The target is a DUF3892 domain-containing protein.

Target sequence: MAYRITHIHLSTSPAKSPMQIKEVKLEGGAIETAAEVAYFIGLGCEYYYVSPKGTLSYVESVHQQIKPPYIRSIHRAVGSDELCQLPLF

Starting minibinder sequence: MSEKEKRLAELARQLLAIFVEAYHRHSRLSEEEDRRAQSPREDAVYYFLGNGRAMARFLRLLYPKVAGRLTPEEREKAEELIEAYERVVRQ

A model of the two together, with the target as the first chain:
């Protein structure tokens, strides 16, 4: 089952980097932290969002040596990450 | 590492082993993708090790995501292990 992210919570607004995403809200209202989502993706769970154009795009995790993992769009756009453009909560 | 932390890590590894095996059984990952998935398992254990409440929450969130892939025996064991984890955290 793939989980849809509908909203993001940022450490600082406006977001300059997907590393600033602290939490996500899923379709249905469940809230998960970015680190939880990153580890769930690493374990094989699938996450997606609906882009501004209305298409589905998957989320990937980025695992770092010392820092917590973070999430980002698998579609690597020029400029800000599309995931950072989701509605805020 | 304290004895409490060692016990928590042991319980978490047992749980994650159950969950990841269930995911692997039903996944169509290539061998390379599967190898890449093993590092996040250990990273998750170390990331949450110092915060048992965060790990308990992580395990509680993960369980329903994988439960449909678990056998009845695996579900029973996983629930037992999650409860044991939470009990040790409260000590």
């Amino acid at each position: 089952m793939a989980y849809r992210i509908t909203h993001i919570h940022l450490s600082t607004s406006p977001a300059k980097s997907p590393m600033q995403i602290k939490e996500v809200k899923l379709e249905g209202g469940a809230i998960e932290t970015a680190a939880e989502v990153a580890y769930f993706i690493g374990l094989g769970c699938e996450y997606y969002y609906v882009s501004p154009k209305g298409t589905l795009s998957y989320v990937e995790s980025v695992h770092q040596q010392i820092k917590p993992p973070y999430i980002r769009s698998i579609h690597r756009a020029v400029g800000s990450d599309e995931l950072c453009q989701l509605p805020l909560f | 590492m304290s004895e409490k932390e060692k016990r928590l890590a042991e319980l978490a590894r047992q749980l994650l082993a159950i969950f990841v095996e269930a995911y692997h059984r039903h996944s169509r990952l290539s061998e390379e993708e599967d190898r890449r998935a093993q590092s996040p398992r250990e990273d998750a254990v170390y990331y949450f090790l110092g915060n048992g409440r965060a790990m308990a929450r992580f395990l509680r969130l993960l369980y329903p995501k994988v439960a449909g892939r678990l056998t009845p025996e695996e579900r029973e064991k996983a629930e037992e292990l999650i409860e044991a984890y939470e009990r040790v955290v409260r000590q």

All structures and binding outcomes here come from computed models of the complex, and none is measured.

Problem: Rank a binder with histidine in place of Arg57 and phenylalanine in place of Leu61 against the starting design, our first template. Which is predicted to bind more strongly?

Solution: The template, by a wide margin. In its third helix, Arg57 forms a salt bridge with target Glu36 and a hydrogen bond to the backbone of target Ile31, while Leu61 rests on target Phe40. Histidine, shorter and mostly neutral, probably cannot keep those polar links, but the variant has no reliable pose and neither swap can be singled out.

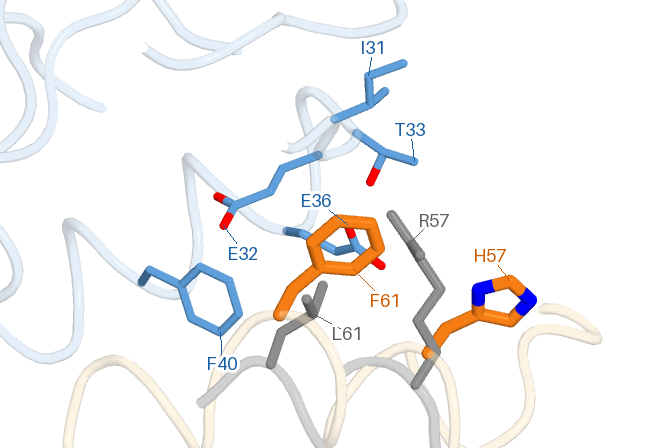
Histidine in place of Arg57 and phenylalanine in place of Leu61, overlaid on the template's pose, with old side chains gray, new ones orange and target residues, including Ile31, Glu36 and Phe40, blue. The close-ups each come from a single predicted structure, whose polar contacts are dashed; only those that persist from model to model count as bonds in the text.

Problem: Is phenylalanine in place of binder Leu61 worth making on its own?

Solution: Probably not; binding is predicted to fall sharply. Leucine lies against target Phe40, and this swap alone leaves the complex uncertain. Both side chains are hydrophobic, so the rigid ring may simply be too large or the wrong shape.

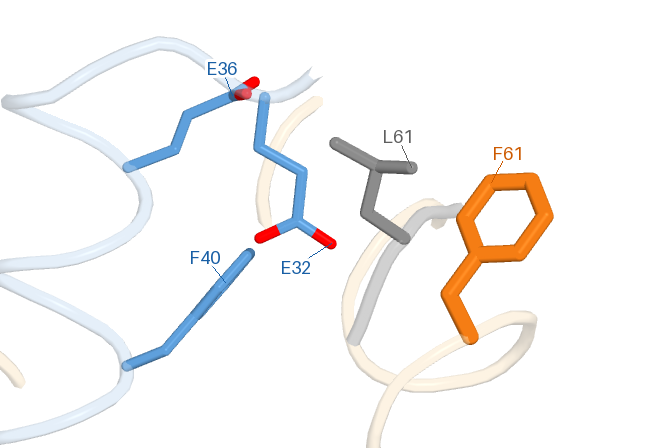
Phenylalanine in place of Leu61, beside target Glu32, Glu36 and Phe40.

Problem: Where does a binder with isoleucine in place of Pro40 stand relative to the template?

Solution: Far ahead in predicted binding, and it becomes the template. This second-helix position touches target Gly42 and His63 both before and after. Nearby, binder Asp43 gains a hydrogen bond to target Tyr39, while binder Leu62 loses touch with target Leu43. Isoleucine may fill the patch better, or removing proline's backbone constraint may let the helix settle.

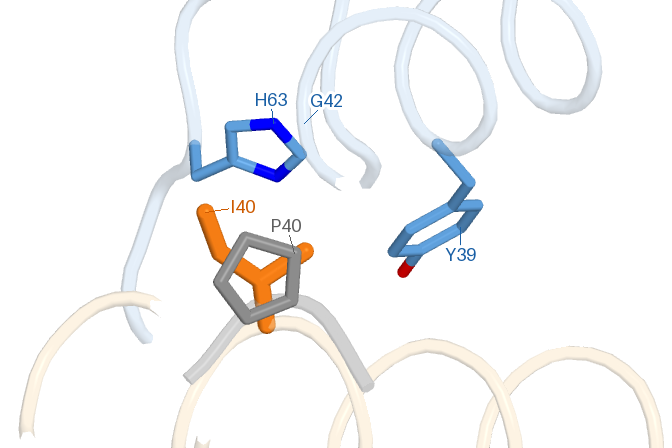
Isoleucine in place of Pro40, beside target Tyr39, Gly42 and His63.

Problem: Are methionine in place of Tyr23 and phenylalanine in place of Arg57 expected to increase the binder's affinity?

Solution: No; a decrease is expected. In the first helix, methionine keeps tyrosine's contacts with target Leu43 and Gly44 but misses Cys45. Phenylalanine still leans on target Glu36, without the salt bridge or the bond to target Ile31. These losses plausibly outweigh a new hydrogen bond from binder His24 to the backbone of target Leu43.

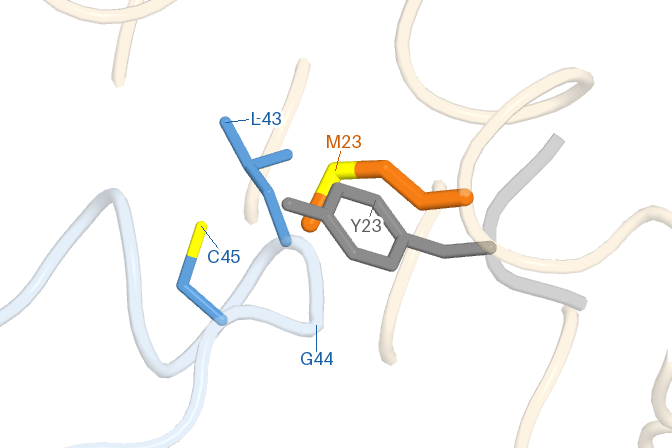
Methionine in place of Tyr23, beside target Leu43, Gly44 and Cys45.

Problem: Rank tryptophan in place of binder Lys65 against the template. Which binds more strongly in the models?

Solution: The template is predicted to be much stronger. Lys65, in the third helix, lies along target Tyr3, Phe40 and Cys45, while its amine pairs with target Glu32 and hydrogen-bonds to target Tyr47. The variant cannot be placed with confidence, perhaps because a bulky neutral ring cannot imitate a slender chain with a charged tip.

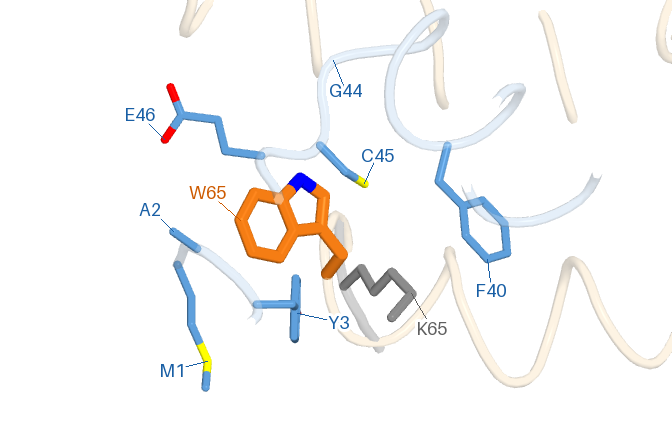
Tryptophan in place of Lys65, overlaid on the template's pose near target Tyr3, Phe40 and Cys45.

Problem: Consider glutamate in place of Asp43 and valine in place of Leu62 for the binder. Worth it?

Solution: Probably not; a large drop in binding is predicted. In the second helix, glutamate keeps a hydrogen bond to target Tyr39 and adds one to target His63. In the third, valine touches target Phe40 as leucine does. Binder His24 also bonds to the backbone of target Leu43. The contacts do not explain the drop, a reminder that extra hydrogen bonds guarantee nothing.

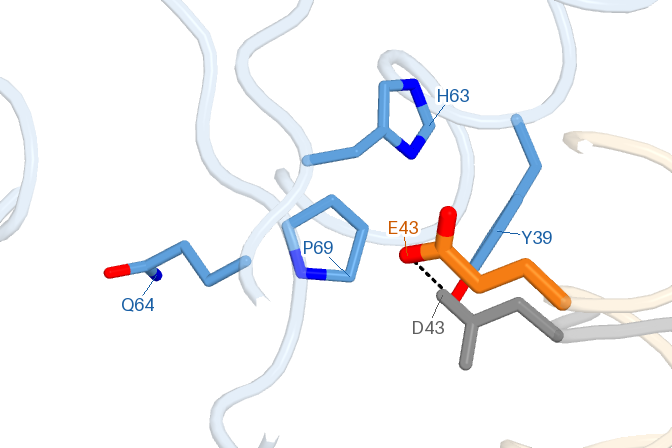
Glutamate in place of Asp43, beside target Tyr39, His63 and Gln64.

Problem: Where does a binder with glutamine in place of Asp43 and histidine in place of Phe58 stand?

Solution: Far behind the template in predicted binding, with no dependable pose. Asp43 bonds to target Tyr39, and Phe58 reaches from the third helix to target Glu36, Tyr39, Phe40 and Leu43. A polar histidine seems ill suited to that largely hydrophobic patch, though the glutamine may contribute.

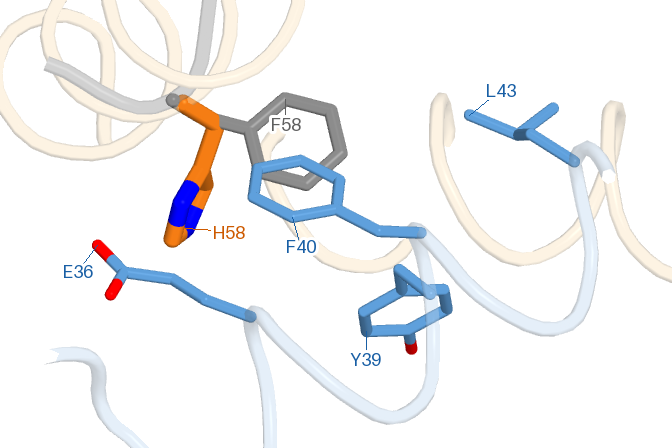
Histidine in place of Phe58, beside target Glu36, Tyr39, Phe40 and Leu43.

Problem: Are isoleucine in place of Asp43 and leucine in place of Lys65 expected to raise the binder's affinity?

Solution: No; a steep decrease is expected, and the models yield no trustworthy arrangement. Both swaps trade a charge for hydrocarbon. Leucine cannot supply lysine's polar links to target Glu32 and Tyr47, and isoleucine may disturb the fit at target Tyr39.

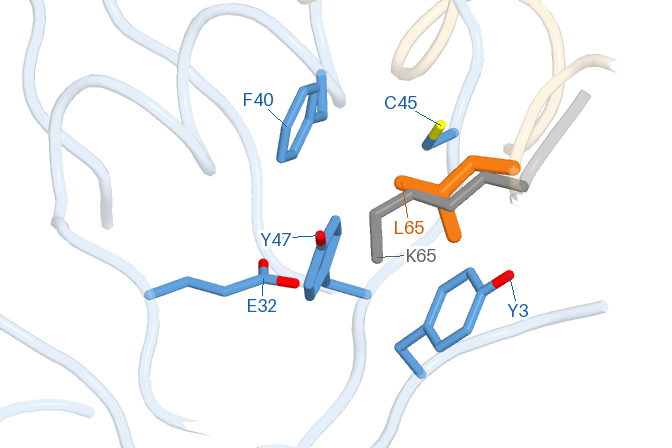
Leucine in place of Lys65, overlaid on the template's pose near target Glu32, Phe40 and Tyr47.

Problem: Rank a binder with valine in place of Arg57 and aspartate in place of Phe58 against the template. Which looks stronger?

Solution: The template, by a large predicted margin. The variant's placement is uncertain, so only chemistry guides us. Valine cannot form arginine's salt bridge with target Glu36, and aspartate would bring a negative charge near that glutamate while removing the ring that covers target Tyr39 and Phe40.

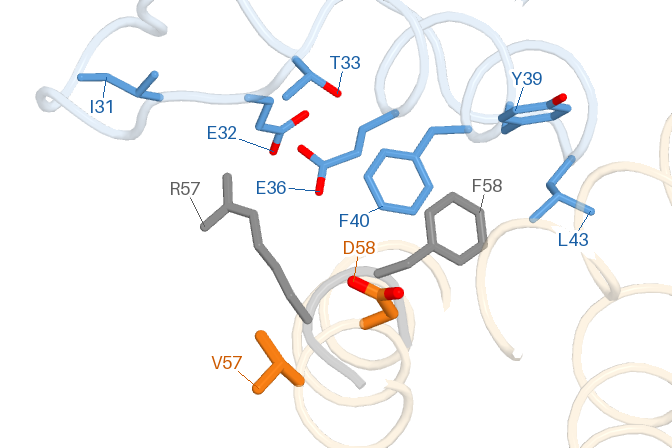
Valine in place of Arg57 and aspartate in place of Phe58, beside target Ile31, Glu36, Tyr39 and Phe40.

Problem: Is it worth giving the binder tryptophan in place of Tyr23 and glutamine in place of Lys65?

Solution: Probably not; predicted binding falls heavily, and no convincing pose emerges. Glutamine can hydrogen-bond but lacks the charge that pairs lysine with target Glu32. Tryptophan might also crowd target Leu43, Gly44 and Cys45, where tyrosine sits. This round cannot separate the two effects.

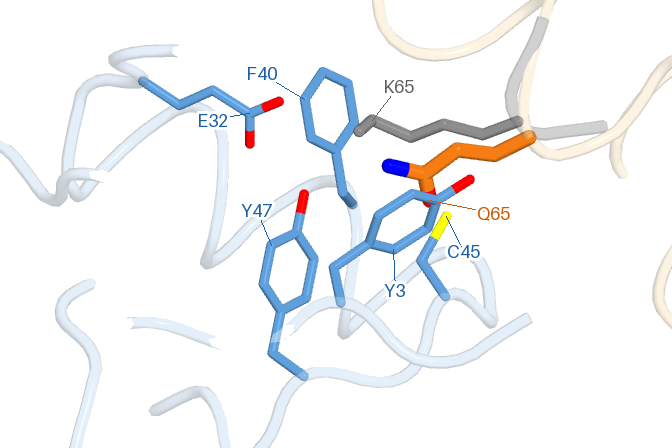
Glutamine in place of Lys65, overlaid on the template's pose near target Tyr3, Glu32 and Tyr47.

Problem: Where do glutamine in place of Ile40 and methionine in place of Lys65 leave the binder relative to the template?

Solution: Far behind in modelled binding, with the pose unresolved. Methionine resembles lysine in shape but offers no charge to target Glu32, which again suggests that the amine matters. However, glutamine also removes the hydrophobic side chain beside target Gly42 and His63.

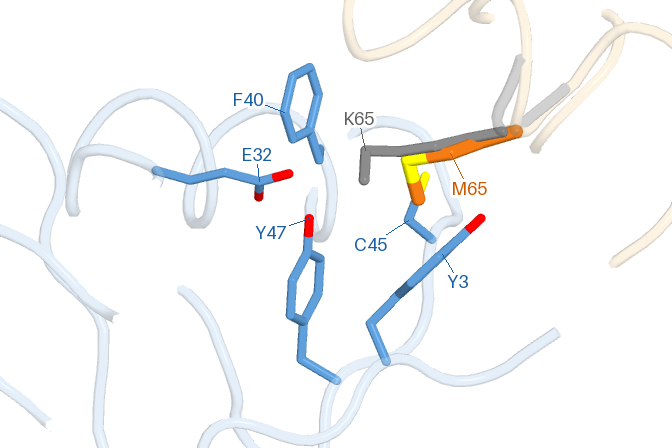
Methionine in place of Lys65, overlaid on the template's pose near target Glu32, Phe40 and Cys45.

Problem: Should aspartate in place of Val20 and proline in place of Arg57 increase the binder's predicted affinity?

Solution: No; a large decrease is expected. Val20, in the first helix, touches target Leu43, and Arg57 holds target Ile31 and Glu36, but neither replacement keeps a lasting contact. Binder Phe58 also loses target Leu43, and binder Lys65 loses its bond to target Tyr47. Proline may distort the third helix, spreading the damage.

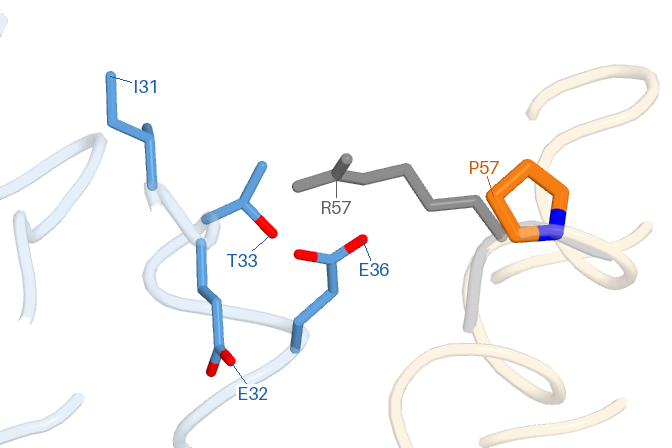
Proline in place of Arg57, beside target Ile31, Glu32, Thr33 and Glu36.

Problem: Rank a binder with asparagine in place of Ile40 and tryptophan in place of its own Tyr47 against the template. Which comes first?

Solution: The template is predicted to bind far more strongly. Asparagine gives up target Gly42 and His63 and only grazes target Tyr39. Tryptophan, further along the second helix, keeps tyrosine's contacts with target Tyr39 and Pro68 but loses Ala35. Poorer packing at either site could account for the result.

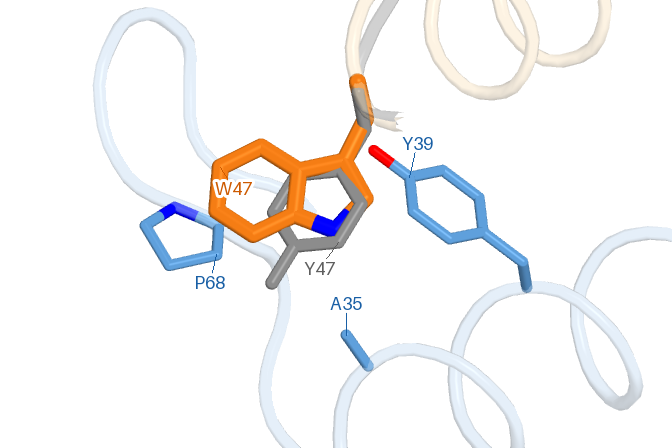
Tryptophan in place of binder Tyr47, beside target Ala35, Tyr39 and Pro68.

Problem: Consider tyrosine in place of Asp43 and tryptophan in place of Arg57 for the binder. Worth it?

Solution: Probably not; much weaker binding is predicted, with no reliable pose to inspect. Tryptophan cannot reproduce arginine's charge pairing with target Glu36, and tyrosine may be too bulky for aspartate's spot against target Tyr39.

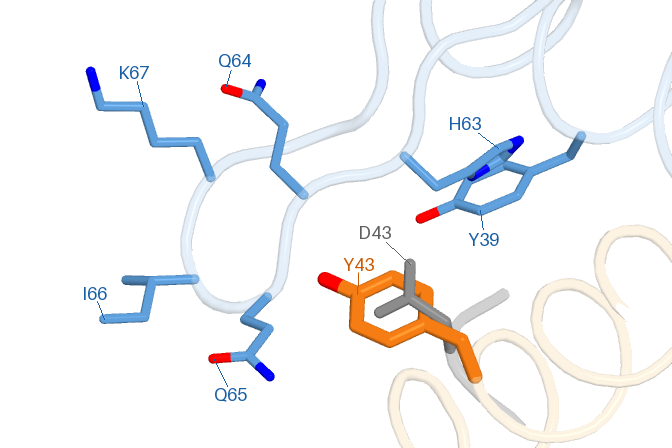
Tyrosine in place of Asp43, beside target Tyr39 and residues His63 through Lys67.

Problem: Where does a binder with glutamate in place of Lys6 and tyrosine in place of Phe48 stand?

Solution: Far ahead in predicted binding, so both swaps join Ile40 in the template. Position 6, in the first helix, has no persistent target contact with either side chain. In the second helix, Phe48 rests on target Tyr39, whereas tyrosine just brushes target Ala35, Glu36 and Tyr39. Binder Ile40 now reaches target Leu43. A subtle reseating or the change in charge may help, but the contacts explain little and neither swap can claim the gain.

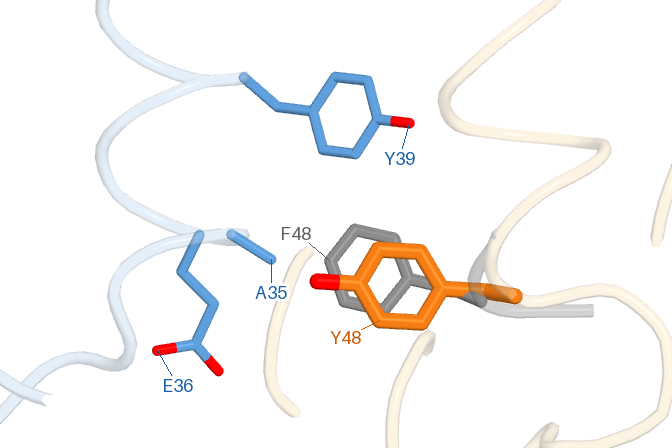
Tyrosine in place of Phe48, beside target Ala35, Glu36 and Tyr39.

Problem: Are alanine in place of Arg41 and lysine in place of Arg69 expected to increase the binder's affinity?

Solution: Yes, an increase is expected, and both enter the template. Position 41, in the second helix, only skims target Leu43 either way. In the third helix, lysine hydrogen-bonds to the backbone of target Gly44, where arginine has no stable contact. That bond may offset binder Tyr23 losing target Cys45 and binder Phe58 losing target Leu43, though the swaps are not tested apart.

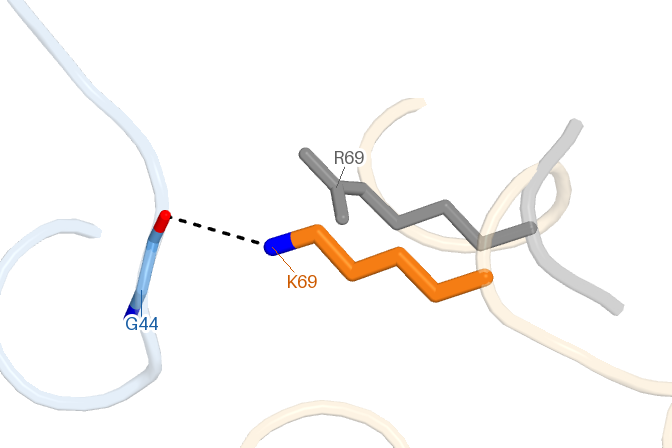
Lysine in place of Arg69, beside target Gly44.

Problem: Rank a binder with tyrosine in place of Leu16 and isoleucine in place of Asp43 against the template. Which appears stronger?

Solution: The template, by a wide predicted margin. Tyrosine loses the first-helix leucine's faint touch on target Leu43, and isoleucine stays against target Tyr39 but drops the backbone hydrogen bond. Binder Ile40, Tyr47 and Phe58 lose target Leu43, Ala35 and Glu36, respectively. The interface seems to shift, and new contacts from binder Tyr23 to the target Leu43 backbone and from binder Leu61 to target Glu36 apparently fail to compensate.

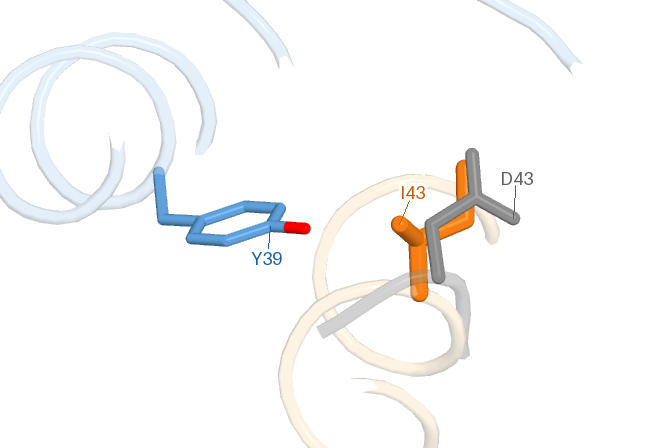
Isoleucine in place of Asp43, beside target Tyr39.

The best design overall carries Glu6, Ile40, Ala41, Tyr48 and Lys69. Its interface is modelled with confidence, and its predicted binding is far better than that of the start.

Final sequence: MSEKEERLAELARQLLAIFVEAYHRHSRLSEEEDRRAQSIAEDAVYYYLGNGRAMARFLRLLYPKVAGKLTPEEREKAEELIEAYERVVRQ

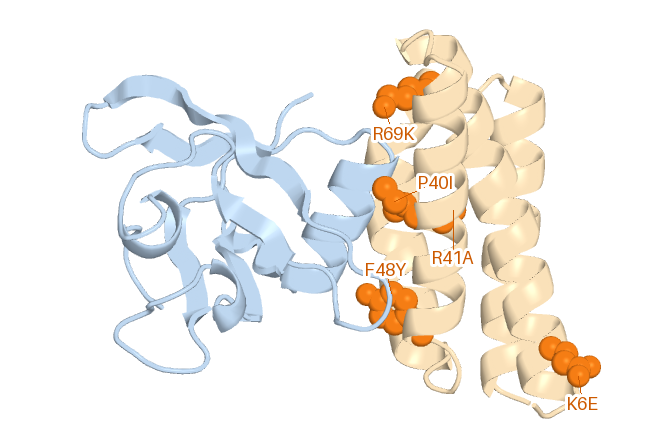
The whole final complex, with the target pale blue, the binder pale orange and side chains that differ from the start as orange spheres.

The predictions favor a binder that covers target Tyr39 and Phe40 with well-fitted side chains. Binder Asp43, Ala44, Tyr47 and Tyr48 surround Tyr39, the leucines at binder positions 61 and 62 meet Phe40, and the aromatic ring of binder Phe58 spans both. Hydrophobic isoleucine at binder position 40, beside target Gly42 and His63, is the only swap shown to help by itself. The other retained swaps are supported only as pairs.

Around this core, the models favor long, positive side chains: binder Arg57 for target Glu36, Lys65 for target Glu32 and possibly Lys69 for the backbone of target Gly44, a residue that binder Tyr23 also covers. They argue most directly against bulky rings at binder positions 61 and 65. With less certainty, since those swaps come in pairs, they also argue against removing the charge at 57 or 65, placing polar side chains at 40 or 58, and replacing the small aspartate at 43 with a larger residue.